A nanobody against a SAM domain-containing protein

The starting design is a 119-residue nanobody that sits with all three CDR loops against a mostly helical surface of a SAM domain-containing protein from Neopterygii. Every structure here is a computed model of the pair, and every outcome is a prediction drawn from such models, not a measurement.

Target sequence: MSLPKRVSLWTVVDVFDWVKEQYPNQKSVLQVAIFKHDISGRALLRMGEHQLERMGVEVEHLQEILLDILLLRVQEELENLNDIFSECFSS

Starting design: EVKLVESGGGLVQPGGSLRLSCAASGFTSEDNVDGWYRQTPGKQRDLVADIDYNGYTMYGDSVKGRFTISRDNTKNTVYLQMNSLKPEDTAVYYCARRNIFDSPRPGYWGQGTQVTVSS

The two are predicted to dock like this:
């Protein structure tokens, strides 16, 4: 299986690209905010409602974005479990 | 002014456990990310674990599954439970605080506490 780079390793550019793909019809405000705040994958994984509002995300889009971030967190946690599992059986 | 005070370091045998504490005082923000970094001689300080205001945790690759970070909201204190300690975990452990929106480099550091894992 060919997997993309795990979210915690995403650069600011990777996050920007993800935003463009995920929200192709949404405002440039979020795209601009990614670079304005240097939002890497590690930062993206930590974004909550408060942080998104400070980045200029409109109220009507918050829940969608928060859900998508939750899914990214699940993806990252699965990678963490895989790392732990691999280490246990490699030693 | 933000002040971070570590405690709980010491000498422990391989396979043992230690619990580090970091008491924080001063200004707090919903953007704070508090955590632990460790440094061996000649190397950079590496992330061990951190926890943000929203409760989301992150761990360094070499400690996943063995270490657990937590926060006591009532005491403004962050804990690092270290289990299954290995000689390679020997380092000076620093409590640190950064902001989600800032560079990943923490702006505030404790004085450090030595953890030594040796028979």

Residues are numbered sequentially along each chain, not by an antibody scheme. At the centre of the site is target R46. Binder D50 and D52 form salt bridges with it, D50 also pairs with target R42, and binder V33, Y56, M58 and I100 pack around it. To one side, CDR1 meets target H50, Q51 and R54, while F101 of CDR3 rests on target H37, I39, M47, Q51 and M55. The binder's framework also contributes, with K64 reaching target N80, D83 and I84.

If you make D50T in this binder, predicted binding goes down sharply. This CDR2 aspartate pairs with target R42 and R46, whereas threonine has no charge to offer either arginine. The variant cannot be placed reliably on the target, and the starting design remains the working design.

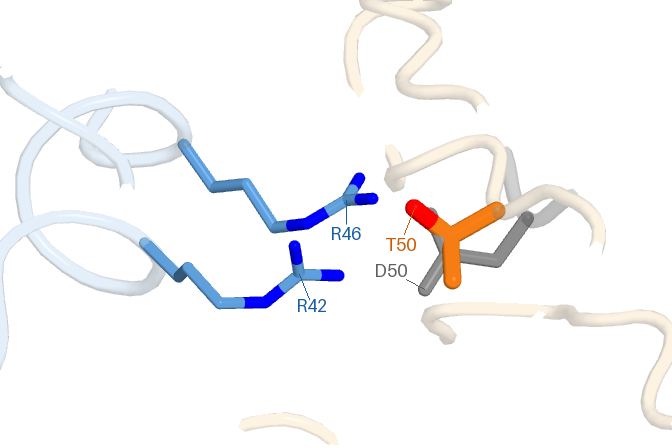
D50T laid onto the earlier design's pose, with the old side chain in gray, the new one in orange, and target R42 and R46 in blue. Here and below, any dashes link polar atoms that lie close in one sampled model; some don't hold up in repeat predictions, and the text doesn't count them.

R98Y appears beneficial to predicted binding. The CDR3 arginine holds a positive charge close to target R42 and R46, while the neutral tyrosine only grazes R46. The gain therefore probably comes from relieving repulsion more than from new packing. Elsewhere, binder D31 gains a hydrogen bond to target H50, and binder Y56 and F101 lose some packing. Y98 enters the working design.

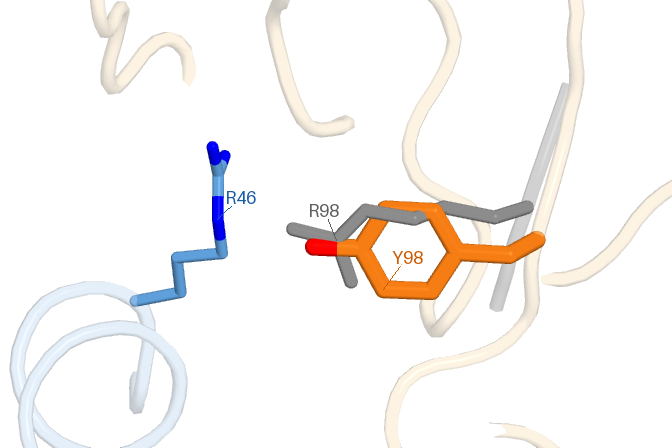
R98Y beside target R46.

When introduced together, D31W and F101W severely impair predicted binding. Binder D31 hydrogen-bonds to target H50 and Q51 and forms a salt bridge with R54, and binder F101 fits against the neighbouring patch. Tryptophan removes the charge at one position and adds bulk at both. No convincing pose results, the blame cannot be divided, and neither change is kept.

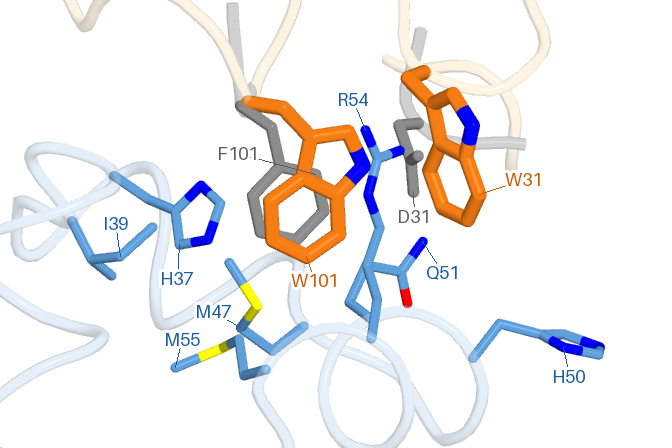
D31W and F101W with target H37, I39, M47, H50, Q51, R54 and M55.

For this binder, D50S is predicted to hinder binding greatly. Serine cannot replace the salt bridge to target R46, and the pose becomes uncertain. As both serine and threonine fare badly, missing charge is a likelier cause than threonine's branched shape. D50 stays.

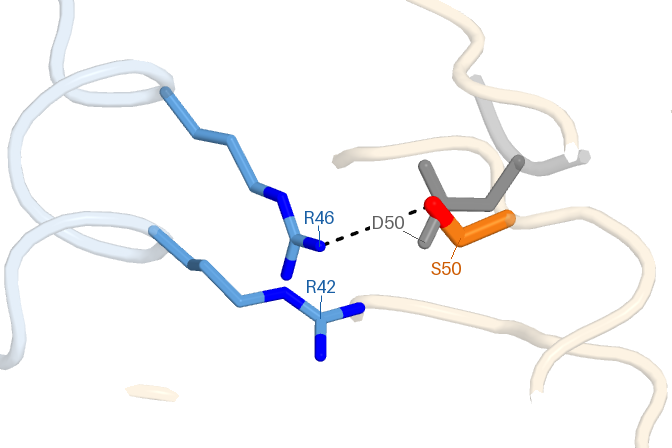
D50S with target R42 and R46.

If you make M58F, predicted binding stays about where it is. Phenylalanine at this CDR2 position lies against target R42, L45 and R46 just as methionine does, suggesting that either can cover the leucine and the arginines' hydrocarbon stems. Binder E30 loses its hydrogen bond to target H50. The working design keeps methionine.

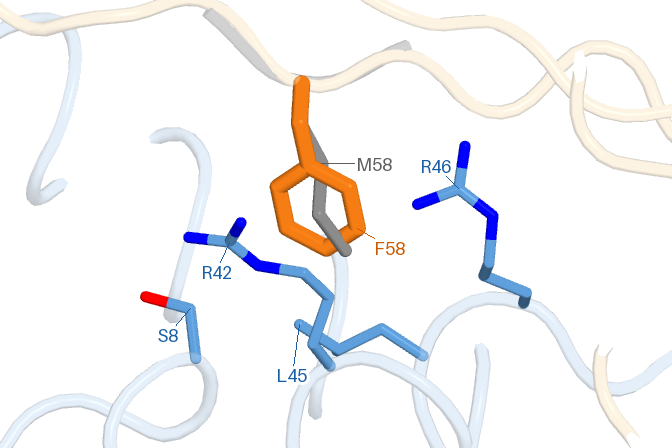
M58F with target S8, R42, L45 and R46.

E30R appears to benefit binding in the model. Both residues at this CDR1 position lean on target H50 and make a backbone hydrogen bond with target Q51, and arginine actually gives up glutamate's hydrogen bond to H50. The contacts do not explain the improvement. R30 is carried forward.

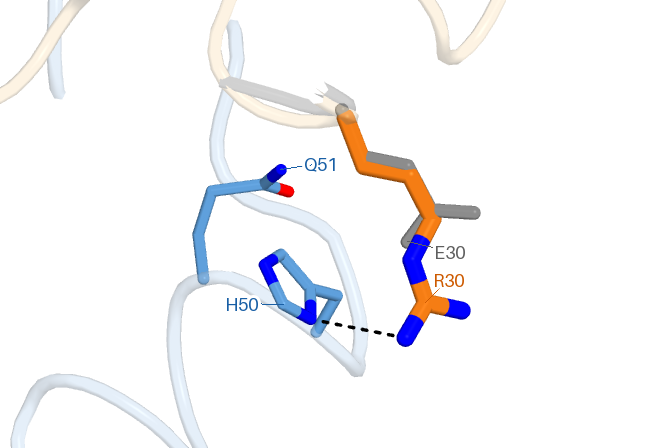
E30R beside target H50 and Q51.

Introduced as a pair, R30E and M58L strongly impair modelled binding. Binder position 30 no longer rests on target H50, and leucine keeps target R42 and R46 but misses L45. Binder N54 also loses its hydrogen bonds to target Q51 and the backbone of R46. Reversing the previous gain probably accounts for some of the loss, but leucine's share is not isolated. Both changes are dropped.

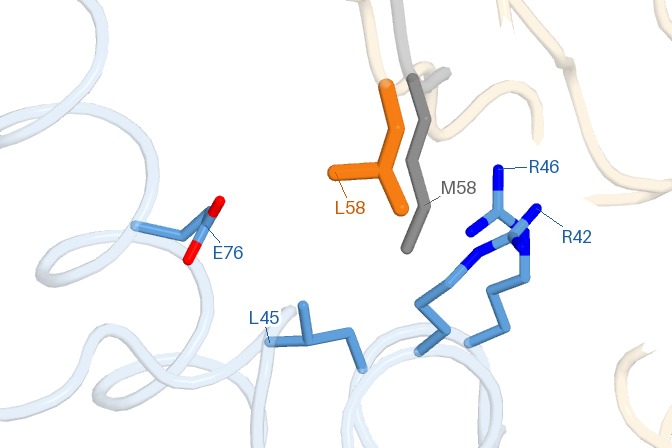
M58L with target R42, L45, R46 and E76.

For this binder, V33L hinders predicted binding. Valine and leucine at this CDR1 position both touch target R46, so the contacts show no clear cause. The larger side chain may fit less comfortably beside an arginine that is already well surrounded. Valine stays.

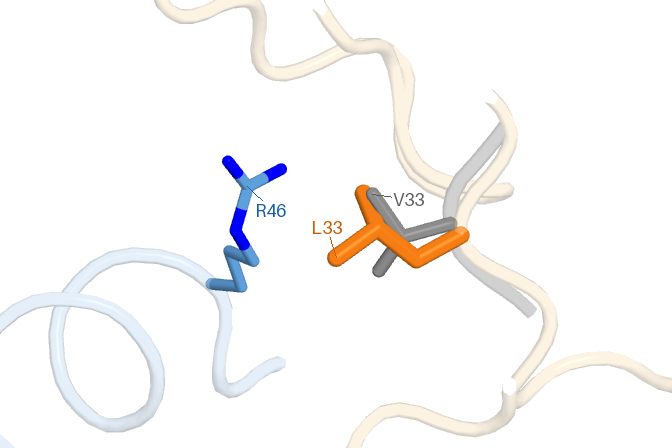
V33L beside target R46.

If you make D31F, expected binding falls steeply, and the model finds no dependable pose. A phenyl ring cannot reproduce aspartate's hydrogen bonds to target H50 and Q51 or its salt bridge to R54, which likely makes it a poor match for this polar patch. D31 is retained.

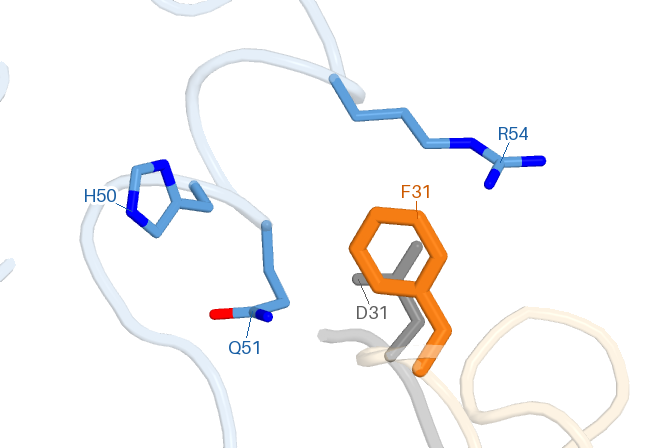
D31F with target H50, Q51 and R54.

D50Q with Y98Q appears highly detrimental to predicted binding. Binder Q50 hydrogen-bonds to target R42 and R46 but forms no salt bridge, and Q98 loses the hydrogen bond that tyrosine makes to target R46 in the current working design. Binder K64 also lets go of target D83 and I84. The result fits a need for negative charge at position 50, though either change could contribute. Neither is kept.

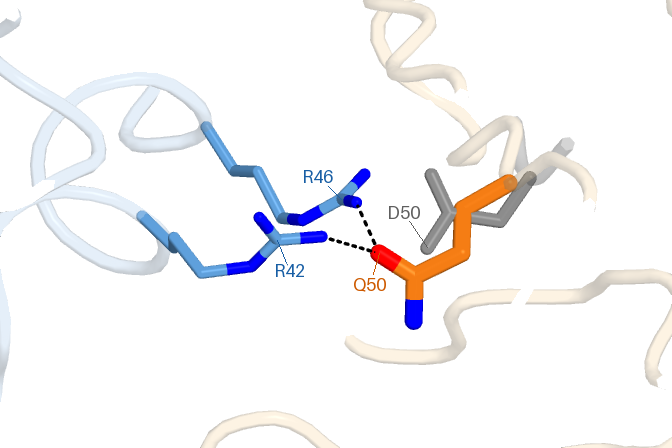
D50Q with target R42 and R46.

When introduced into this binder, T57A and S103G together improve predicted binding. Position 57 in CDR2 only brushes target E77 before and after, and position 103 in CDR3 makes no lasting contact. The differences lie with their neighbours: binder Y56 gains a hydrogen bond to target E77 and a backbone hydrogen bond with R46, while binder I100 leaves that arginine. Smaller residues may let the loops settle differently, but neither change can take the credit alone. Both join the working design.

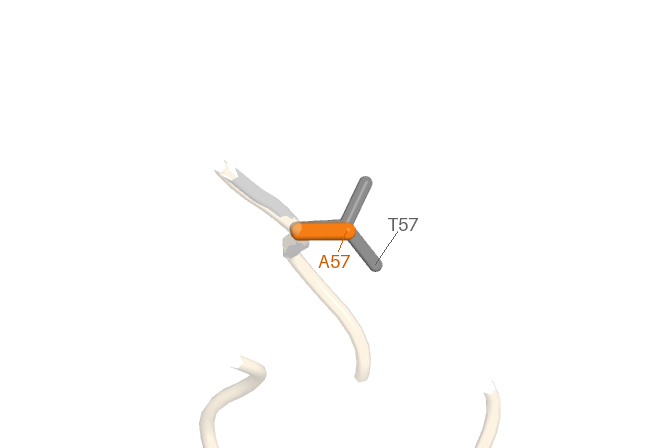
T57A, with no target residue close enough to be drawn.

For this binder, M58F with F101Y is expected to hinder binding greatly. Position 58 keeps its partners. Binder Y101 gains a hydrogen bond to the backbone of target Q51 but loses touch with I39, and binder N54 and Y56 lose hydrogen bonds even as I100 packs more widely. Since M58F alone is roughly neutral in an earlier background, suspicion falls on the tyrosine hydroxyl, which may sit poorly in a partly nonpolar patch. The pair is set aside.

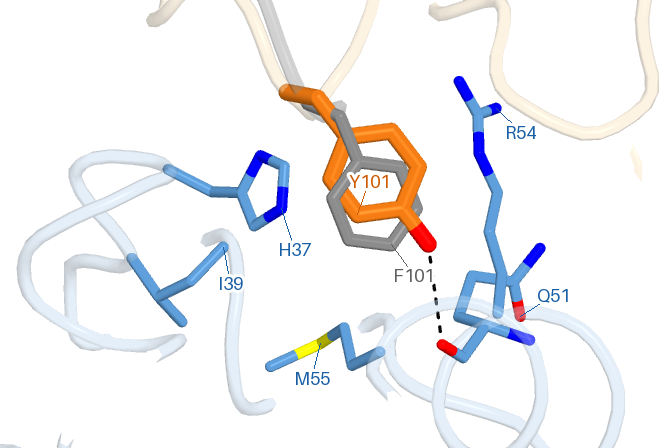
F101Y with target H37, I39, Q51, R54 and M55.

If you make R30H, computed binding hardly moves. Histidine keeps the packing against target H50 and the backbone hydrogen bond with Q51. This suggests that arginine's advantage over glutamate owes more to losing the acid than to anything unique to arginine. R30 remains.

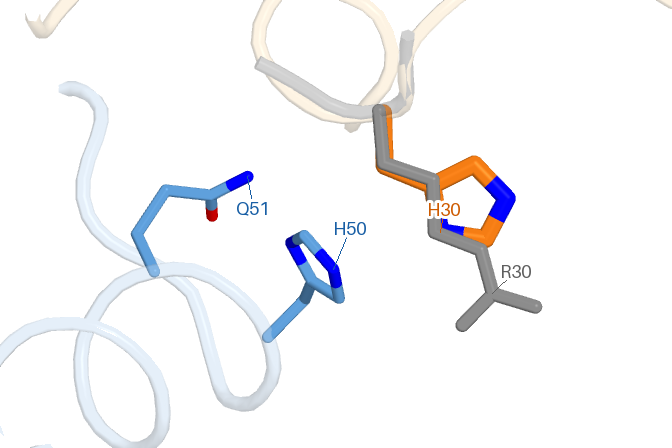
R30H beside target H50 and Q51.

V33E with A57N appears very harmful to predicted binding, and no trustworthy pose emerges. Binder V33 lies against target R46, and A57 only skims target E77. Glutamate might seem a natural partner for the arginine, but it replaces a nonpolar contact where binder D50 and D52 already supply negative charge. That is a possible cause, though the asparagine may also matter. Neither change is kept.

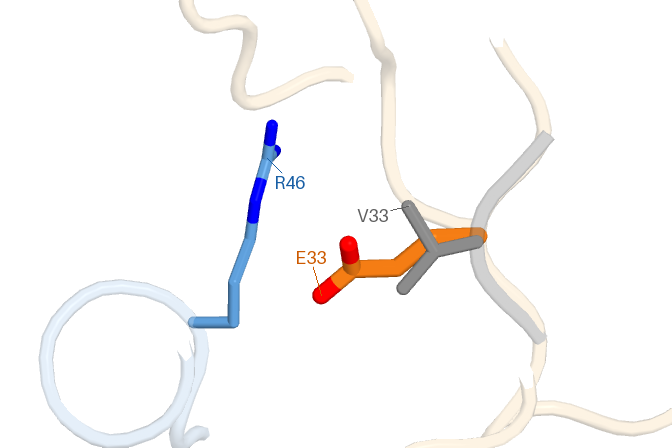
V33E beside target R46.

When introduced into this binder, D31E impairs modelled binding. Glutamate keeps the salt bridge to target R54 and packs against it, but loses the hydrogen bonds to target H50 and Q51. Binder I100 also shifts from target Q51 to A43, R46 and M47. Charge alone seems insufficient, with the shorter aspartate better placed to meet these partners together. D31 stays.

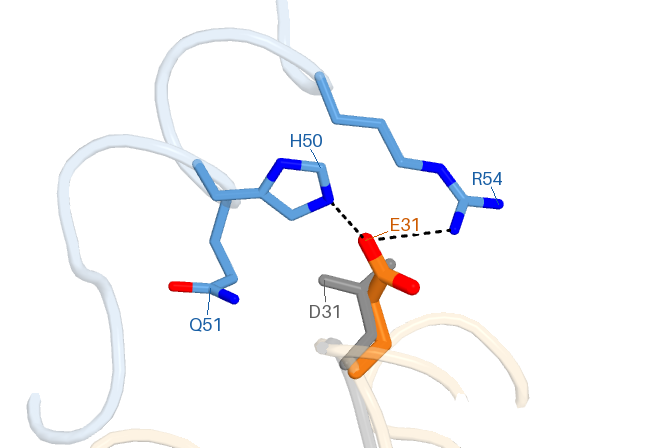
D31E with target H50, Q51 and R54.

For this binder, F101S is predicted to hinder binding severely. The ring lies against target H37, I39, Q51, R54 and M55, whereas serine offers only a backbone hydrogen bond with H37 and a hydrogen bond to R54. Binder N54 again loses its hydrogen bonds. The new polar contacts apparently cannot make up for the lost packing, and F101 is retained.

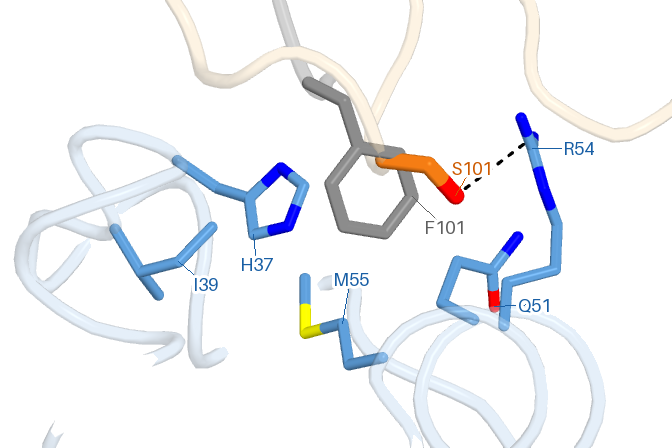
F101S with target H37, I39, Q51, R54 and M55.

The best design overall carries E30R, T57A, R98Y and S103G. Its interface is modelled with confidence, and it is predicted to bind far better than the starting design.

Final design: EVKLVESGGGLVQPGGSLRLSCAASGFTSRDNVDGWYRQTPGKQRDLVADIDYNGYAMYGDSVKGRFTISRDNTKNTVYLQMNSLKPEDTAVYYCARYNIFDGPRPGYWGQGTQVTVSS

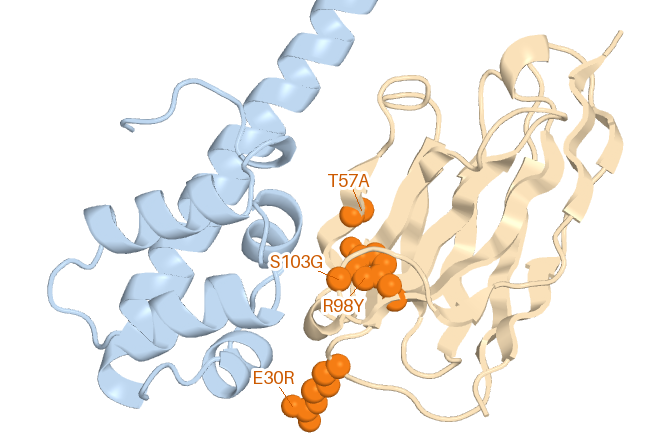
The whole final complex, with the target in pale blue, the binder in pale orange, and the side chains that differ from the start as orange spheres.

Against this target, the predictions favor a binder that meets target R42 and R46 with negative charge and close packing. That means aspartate at binder position 50, a compact valine at 33, methionine or phenylalanine at 58, and neutral tyrosine in place of arginine at 98. Binder D52, N54, Y56 and K64 also carry contacts, although no variant tests them. Around target Q51 and R54, the predictions favor aspartate at binder position 31 and phenylalanine at 101, with arginine or histidine at 30. Alanine at 57 and glycine at 103 are favored as a pair.

The models argue against neutralizing binder positions 31 or 50, lengthening the side chains at 31 or 33, and shrinking the ring at 101 to a small polar group. Larger aromatics at 101 also fare badly, though they are seen only alongside other changes.